# Fitting a helical minibinder to a mixed polar and greasy surface

How does a small protein grip a surface where methionines and aromatic rings lie right beside charged side chains and exposed backbone? Covering greasy groups is generally favorable, but every polar group that loses its water needs a new partner. Our site poses that problem along a helix and its adjoining loop and strand. It belongs to a bacterial polymerase beta nucleotidyltransferase domain-containing protein, of which we may be seeing a single domain.

Here is the target: MTTEQQIVATFLPFAPEKIILFGSQAHGGNDEFSDIDLIIVYKTEKRFMDRLRDLYMAWNFSKAVDILAYTPDEFNMMIRENPFIQDAVANGKTLYARPH

And here is our starting minibinder, 89 residues long: MSEKELNKLVKELLKLYLEQLRAYQKLIRVARKYGLDVEKVKEVVYERMSEFLSKLENKTLEEAIEDAKKEIKEVKELIKEIEKEMEKR

Predicted structure:
């Protein structure tokens, strides 16, 4: 399985609206030492830190992952207002988007 | 305490919590690498993370930050102990 396939398979059970790969892994560098940087958008009533606990614990592969977890409403606000998220989305790779 | 000082502490706590999560991920990877009981390690990690999160309601930000630092240190030391012990073999 490729790293991208591992990511989608791991997080699909959370019923995400969107999974975005950003950072060095999104730019074609398959550097063994580079971390995986993800934005995961999914509906949840959990606090931000509880989301991170659940998502980080779901990851079972050797490469380290860093995750930002937003609800759809939070994500829509962040892409309007947050320069870091704007850059991550603009230069990132959408690995999964929920079909209509 | 000013709003700026509060925001600084919240950012520091989040930063440390992410470091704690990464330390736990490394512990699980090291356990898998050396054939330890990965499922037991994951159970312990989940319990410790849940306890940390449940205690946040009853702690100041400074106390939570210090707890996170202690946990990171303990996990990193455990990783080093596992690596040292397994390399003897």
């Amino acid at each position: 399985m490729t790293t991208e396939q591992q990511i989608v398979a791991t997080f699909l059970p959370f019923a995400p609206e969107k999974i975005i790969l950003f950072g060095s892994q999104a730019h074609g560098g398959n550097d063994e030492f580079s971390d995986i940087d993800l934005i995961i958008v999914y509906k949840t009533e959990k606090r931000f830190m509880d989301r991170l606990r659940d998502l980080y614990m779901a990851w079972n592969f050797s490469k380290a992952v860093d995750i930002l977890a937003y609800t759809p409403d939070e994500f829509n606000m962040m892409i309007r207002e947050n320069p870091f998220i704007q850059d991550a989305v603009a230069n990132g790779k959408t690995l999964y988007a929920r079909p209509h | 305490m000013s709003e700026k000082e509060l925001n600084k502490l919240v950012k520091e706590l989040l930063k440390l919590y992410l470091e704690q999560l990464r330390a736990y991920q490394k512990l699980i990877r090291v356990a898998r690498k050396y054939g330890l009981d990965v499922e037991k390690v994951k159970e312990v990690v989940y319990e410790r993370m849940s306890e940390f999160l449940s205690k946040l309601e009853n702690k100041t930000l400074e106390e939570a930050i210090e707890d996170a630092k202690k946990e990171i240190k303990e996990v990193k030391e455990l990783i080093k102990e596992i690596e040292k012990e397994m390399e003897k073999r």

Every structure here comes from a model, and every effect on binding is predicted from those structures, with nothing measured. Each trial mutates the best design so far, which we call the baseline.

## Trial 1: Val10 to Ala, Arg22 to Lys, Lys42 to Arg and Glu71 to Thr

We begin with four binder mutations together. Val10 and Glu71 have no lasting contact with the target. Arg22 forms a salt bridge with target Asp66, while Lys42 rests on target Met57 and hydrogen-bonds to Asn60.

The combination outperforms the starting design in silico and becomes the baseline. Lys22 pairs with target Asp35 as well as Asp66, and Arg42 bonds to Asn60 and the Met57 backbone. Elsewhere, binder Gln25 gains a hydrogen bond to the target's Tyr56 backbone, and binder Tyr46 bonds to Arg53 and Asp54. This richer polar network may explain the gain, but we cannot credit any single mutation.

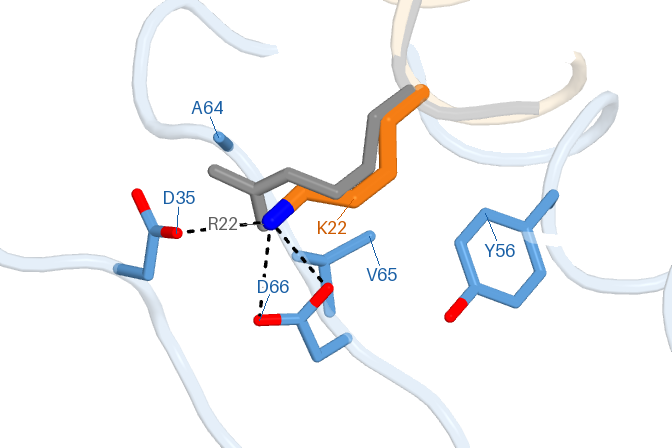
Arg22 to Lys, with the old side chain gray, the new one orange, and target Asp35, Tyr56 and Asp66 among the residues in blue. Each close-up shows one of several predicted models, with close polar atoms joined by dashes; the discussion ignores those that don't recur across predictions.

## Trial 2: Tyr46 to Ser

Tyr46, on the binder's second helix, lies against target Arg53 and hydrogen-bonds to it and to Asp54. Serine keeps a hydroxyl but drops the ring.

In silico, this variant underperforms the baseline. Ser46 has no steady partner, and binder Ser50 also loses its bond to Arg53. The ring probably supplies both a packing surface and the reach that the hydroxyl needs.

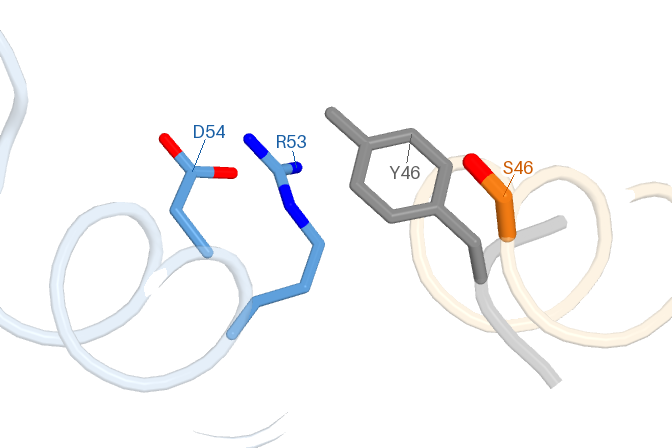
Tyr46 to Ser, beside target Arg53 and Asp54.

## Trial 3: Leu21 to Ala

On the binder's first helix, Leu21 nestles against target Leu52, Arg53 and Tyr56. What happens when it shrinks to alanine?

The design underperforms in silico. Ala21 reaches only Tyr56, and although binder Met49 picks up target Met57, binder Leu53 lets go of Arg53. A methyl group seems too small to fill this space.

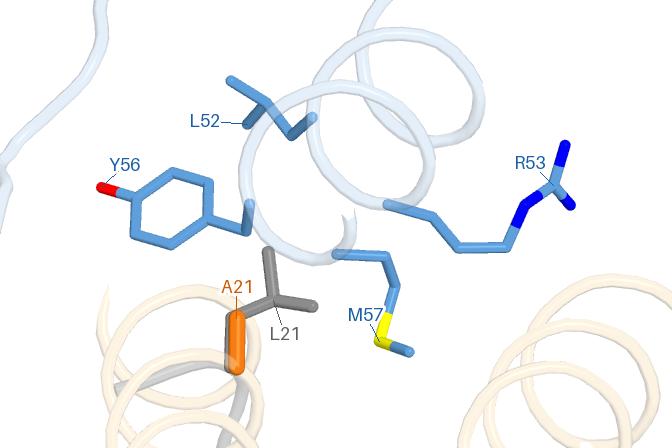
Leu21 to Ala, facing target Leu52, Arg53, Tyr56 and Met57.

## Trial 4: Gln25 to Gly

One turn along, binder Gln25 leans on target Tyr56 and hydrogen-bonds to its backbone. Glycine removes the side chain altogether.

This mutation underperforms in silico. Gly25 only grazes target Met57, and new contacts from binder Arg29 to the target loop evidently do not compensate. The lost side chain is a likely cause, and glycine may also loosen the helix.

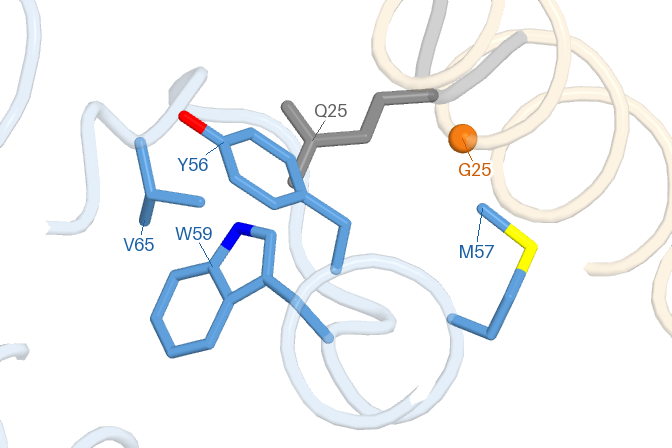
Gln25 to Gly, near target Tyr56, Met57, Trp59 and Val65.

## Trial 5: Tyr17 to Asp

Tyr17, on the binder's first helix, covers target Met49 and hydrogen-bonds to its backbone. Aspartate is shorter and negatively charged.

The variant underperforms by a wide margin in silico, and the model cannot place it reliably. We can only infer that aspartate falls short of the backbone and puts a charge against a greasy side chain.

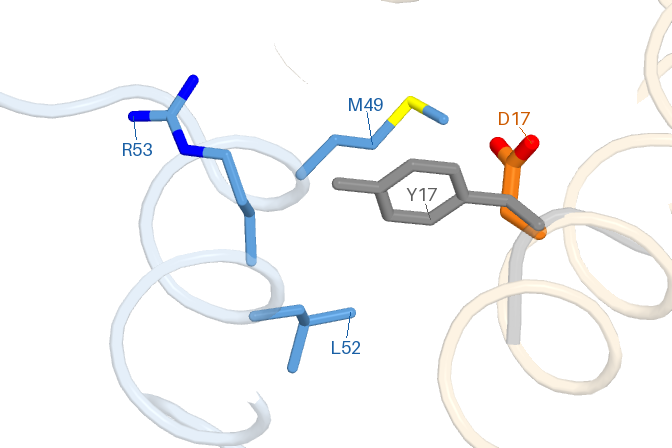
Tyr17 to Asp, laid onto the earlier pose, with target Met49, Leu52 and Arg53.

## Trial 6: Leu53 to Tyr

From the second helix, binder Leu53 touches target Met49, Asp50 and Arg53. Tyrosine offers a larger surface with a polar tip.

In silico it underperforms severely, with no dependable bound arrangement to inspect. Perhaps the rigid ring cannot fit where leucine does and holds the helices apart.

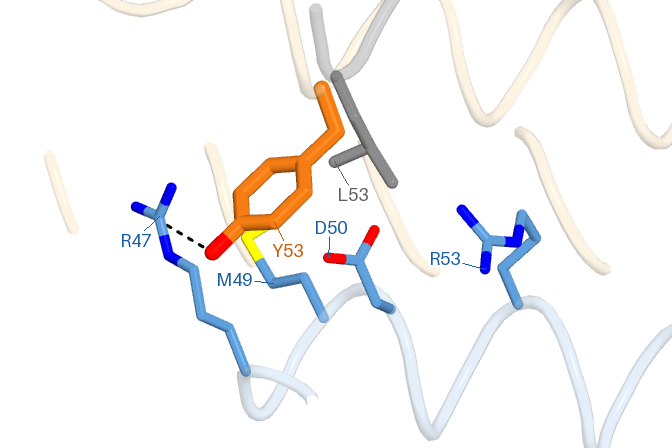
Leu53 to Tyr, alongside target Arg47, Met49, Asp50 and Arg53.

## Trial 7: Lys80 to Glu

Next comes a charge reversal on the binder's third helix, where Lys80 has no regular target partner.

The variant performs about level with the baseline in silico and is not carried forward. Glu80 makes no steady contact either, which probably explains the indifference.

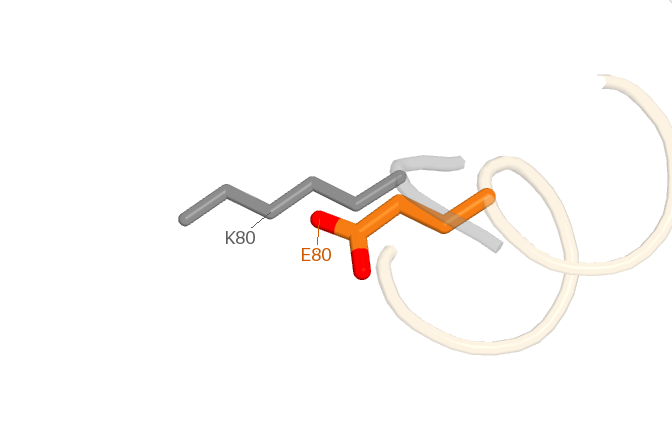
Lys80 to Glu, with no target residue close enough to draw.

## Trial 8: Ser50 to Met

Binder Ser50, on the second helix, hydrogen-bonds to target Arg53. Methionine replaces its hydroxyl with a long nonpolar chain.

The result underperforms the baseline in silico. Met50 does lie against Arg53, but the serine's bond is gone, as is the one from binder Tyr46 to that arginine. Packing appears to be a poor trade for oxygen partners here.

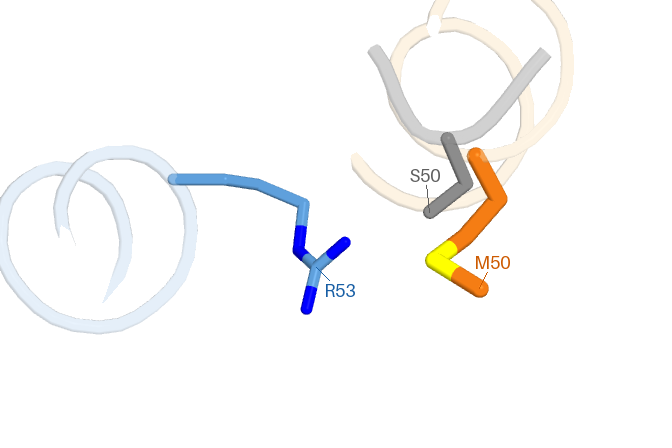
Ser50 to Met, next to target Arg53.

## Trial 9: Gln25 to Leu

We return to binder Gln25, which contacts target Tyr56 and bonds to its backbone. Leucine has similar bulk, but its side chain cannot hydrogen-bond.

Leucine outperforms glutamine in silico, giving us a new baseline. It settles against target Tyr56 and Met57, and binder Tyr46 now reaches Met57 too. The added nonpolar contact plausibly outweighs the lost backbone bonds, including those from binder Arg29 and Arg32 to the target loop.

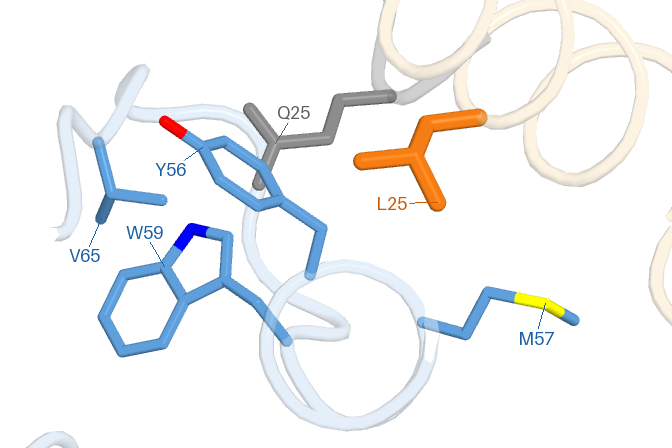
Gln25 to Leu, among target Tyr56, Met57, Trp59 and Val65.

## Trial 10: Val45 to Ser

Val45, on the binder's second helix, also sits against target Met57. Serine is smaller and polar.

This design outperforms the baseline in silico and replaces it. Ser45 hardly meets Met57, but binder Leu25 gains contact with target Trp59, and binder Arg32 and Tyr46 hydrogen-bond to Asn60 and Asp54, respectively. Serine's own contacts do not explain the gain, though it may leave its neighbors room to settle.

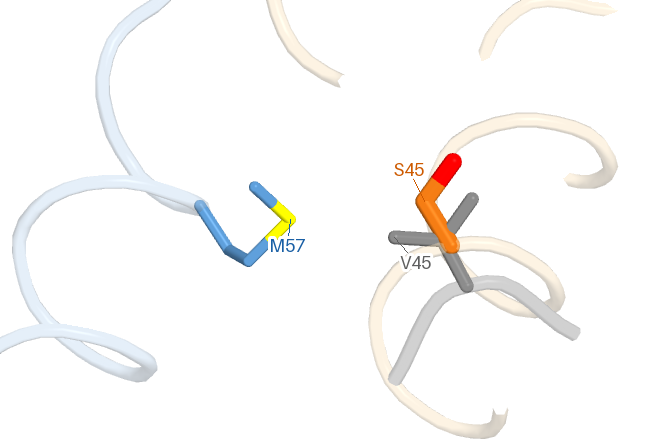
Val45 to Ser, beside target Met57.

## Trial 11: Ser50 to Asp

Binder Ser50 still hydrogen-bonds to target Arg53. Aspartate would put a negative charge beside that positive one.

It underperforms dramatically in silico, and no convincing complex emerges. A carboxylate may be too costly to strip of water here, or the target's Asp50 and Asp54 may repel it. A nearby opposite charge does not guarantee a salt bridge.

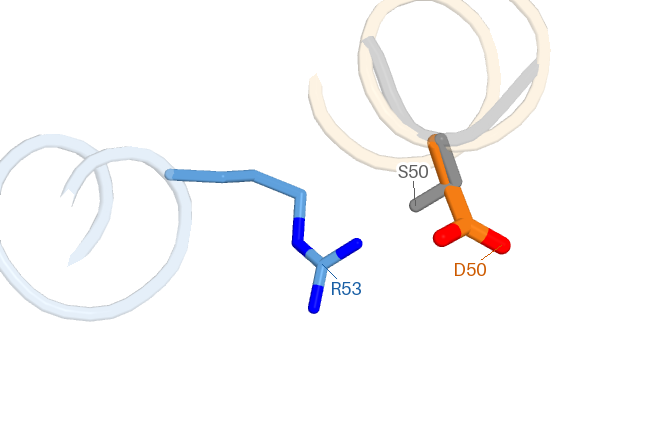
Ser50 to Asp, overlaid on the earlier pose, with target Arg53.

## Trial 12: Leu25 to Gly, Arg42 to Lys, Val44 to Ile and Ser50 to Thr

Binder Leu25 touches target Tyr56, Met57 and Trp59, and binder Arg42 bonds to Asn60 and the Met57 backbone. The binder's Val44 has no steady partner, while its Ser50 bonds to target Arg53.

Together, the four mutations underperform in silico. Gly25 merely brushes Met57, and Lys42 trades the hydrogen bonds for contact with target Ala58. Ile44 stays unengaged, and Thr50 keeps the bond to Arg53. Positions 25 and 42 are the natural suspects, but this trial cannot separate the effects.

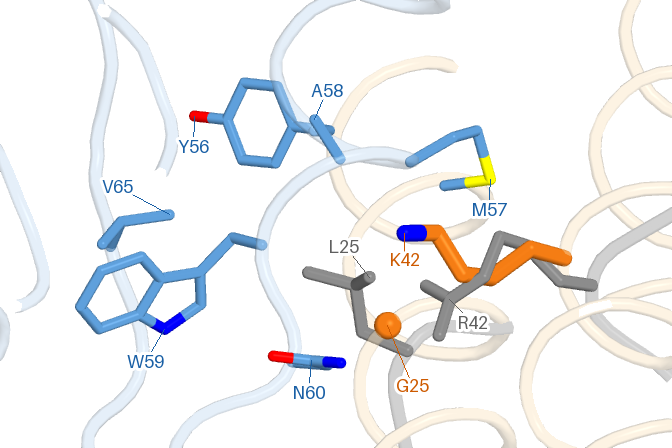
Arg42 to Lys and Leu25 to Gly, with target Tyr56 through Asn60 and Val65.

## Trial 13: Leu25 to Glu

Now binder Leu25 alone changes, bringing glutamate to its place against target Tyr56, Met57 and Trp59.

In silico, the variant underperforms heavily and finds no trustworthy placement. The likely difficulty is burying a charge among nonpolar groups and backbone carbonyls, to which a carboxylate cannot donate a hydrogen bond.

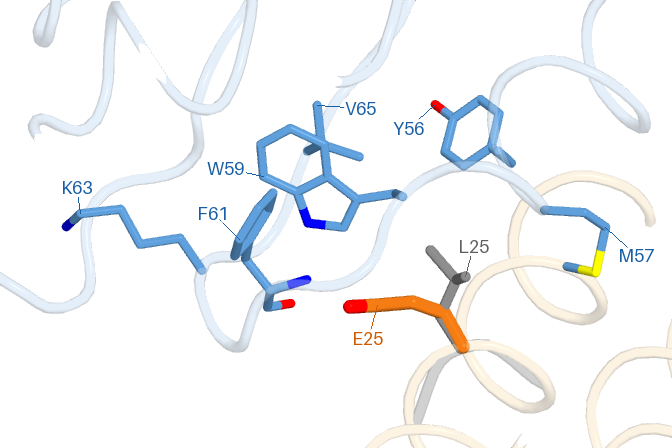
Leu25 to Glu, laid onto the earlier pose, with target residues including Tyr56, Met57 and Trp59.

## Trial 14: Lys22 to Glu

Binder Lys22, on the first helix, lies along target Tyr56 and forms a salt bridge with Asp66. Glutamate reverses its charge.

The reversal greatly underperforms in silico, leaving the binding geometry uncertain. Repulsion from target Asp66 and nearby Asp35 is a reasonable explanation, since arginine and lysine can each form a salt bridge here.

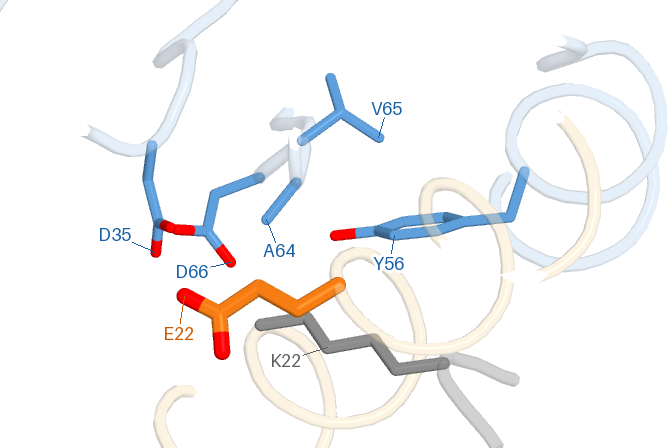
Lys22 to Glu, superimposed on the earlier pose, near target Asp35, Tyr56 and Asp66.

## Trial 15: Leu56 to Phe

Late in the second helix, binder Leu56 rests on target Met49. Phenylalanine remains hydrophobic but is larger and flatter.

This variant underperforms sharply in silico. Phe56 makes no sustained target contact, and binder Leu25 loses touch with target Met57. The position seems to depend on shape as well as greasiness.

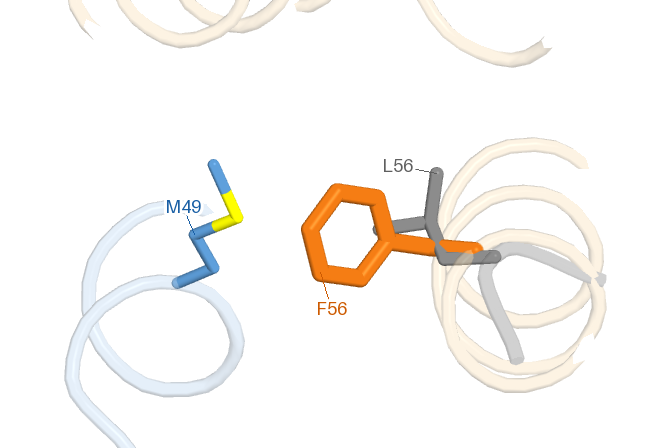
Leu56 to Phe, with target Met49.

## Trial 16: Arg42 to Glu

From the second helix, binder Arg42 hydrogen-bonds to target Asn60 and the Met57 backbone. Glutamate is shorter and oppositely charged.

By a large margin, it underperforms in silico, and the model settles on no reliable complex. Arginine can donate a hydrogen bond to a backbone carbonyl, whereas glutamate would presumably confront oxygen with oxygen.

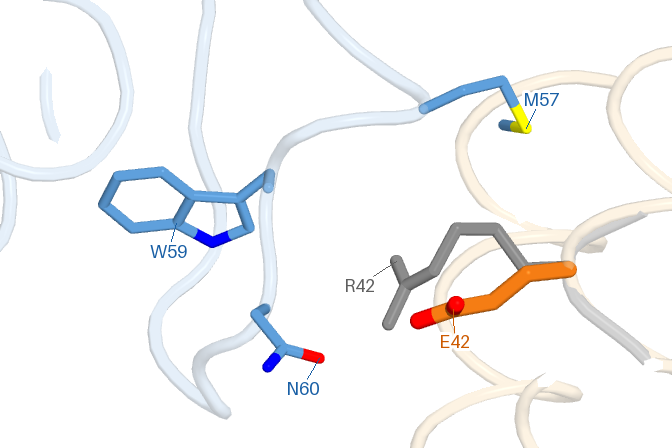
Arg42 to Glu, placed on the earlier pose, with target Met57, Trp59 and Asn60.

## Trial 17: Ile28 to Phe

Ile28, on the binder's first helix, only skims target Met57 in this baseline. Phenylalanine extends farther.

The design underperforms drastically in silico, with no credible docking arrangement. A light contact need not mean spare room, and the ring may crowd the target loop.

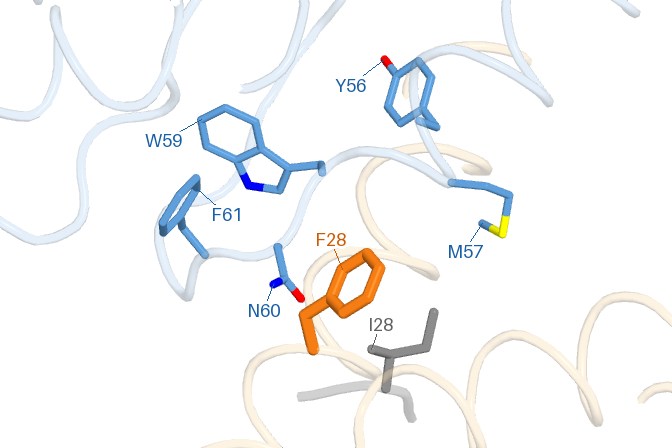
Ile28 to Phe, overlaid on the earlier pose, with target residues including Met57, Asn60 and Phe61.

## Trial 18: Leu25 to Gln

Binder Leu25, set against target Tyr56, Met57 and Trp59, reverts to its original glutamine.

The reversion outperforms the baseline in silico and is kept. Gln25 now hydrogen-bonds to the backbone of target Tyr56 and Val65 and touches Trp59. Binder Ile28 gains contact with Met57 and Asn60, although binder Arg42 loses its bond to Asn60. Why does the preference from trial 9 flip? The only other sequence difference is Val45 to Ser, which may let glutamine sit differently.

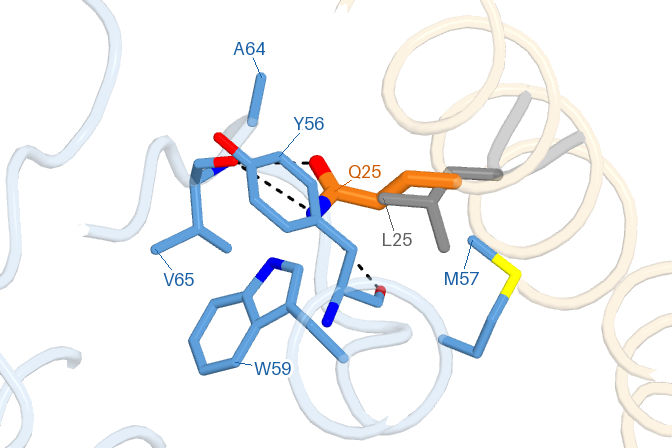
Leu25 to Gln, with target Tyr56, Met57, Trp59, Ala64 and Val65.

## The resulting design and what the target favors

Trial 18 gives the overall best design, which far outperforms the start in silico and has a confidently modelled interface. It carries Val10 to Ala, Arg22 to Lys, Lys42 to Arg, Val45 to Ser and Glu71 to Thr.

Its sequence is: MSEKELNKLAKELLKLYLEQLKAYQKLIRVARKYGLDVEKVREVSYERMSEFLSKLENKTLEEAIEDAKKTIKEVKELIKEIEKEMEKR

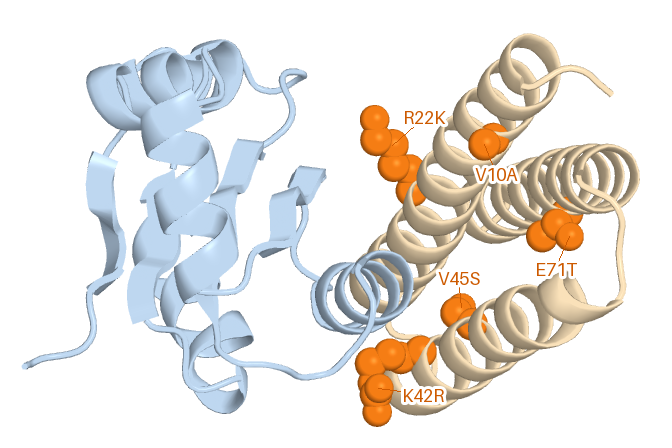
The whole final complex, with the target pale blue, the binder pale orange and the side chains that differ from the start as orange spheres.

So what does this target want? Along its helix, the predictions favor closely fitted binder side chains: Tyr17, Leu53 and Leu56 around target Met49, and Leu21 against target Leu52 and Tyr56. At target Arg53 they favor neutral hydroxyls with suitable reach, supplied by binder Tyr46 and Ser50.

Toward the loop and strand, they favor positive side chains at binder positions 22 and 42, facing target Asp66 and Met57, while binder Arg29 and Arg32 line the loop in the model. Binder position 25 does best with a substantial uncharged side chain: leucine when position 45 is valine, and glutamine with the preferred serine there.

The predictions argue against acids at binder positions 17, 22, 25, 42 and 50, against aromatic replacements at 28, 53 and 56, and against a long greasy chain at 50. They also disfavor cutting back positions 21, 25 and 46. Overall, they favor covering the greasy patches without crowding them, while giving the neighboring polar groups partners that can reach.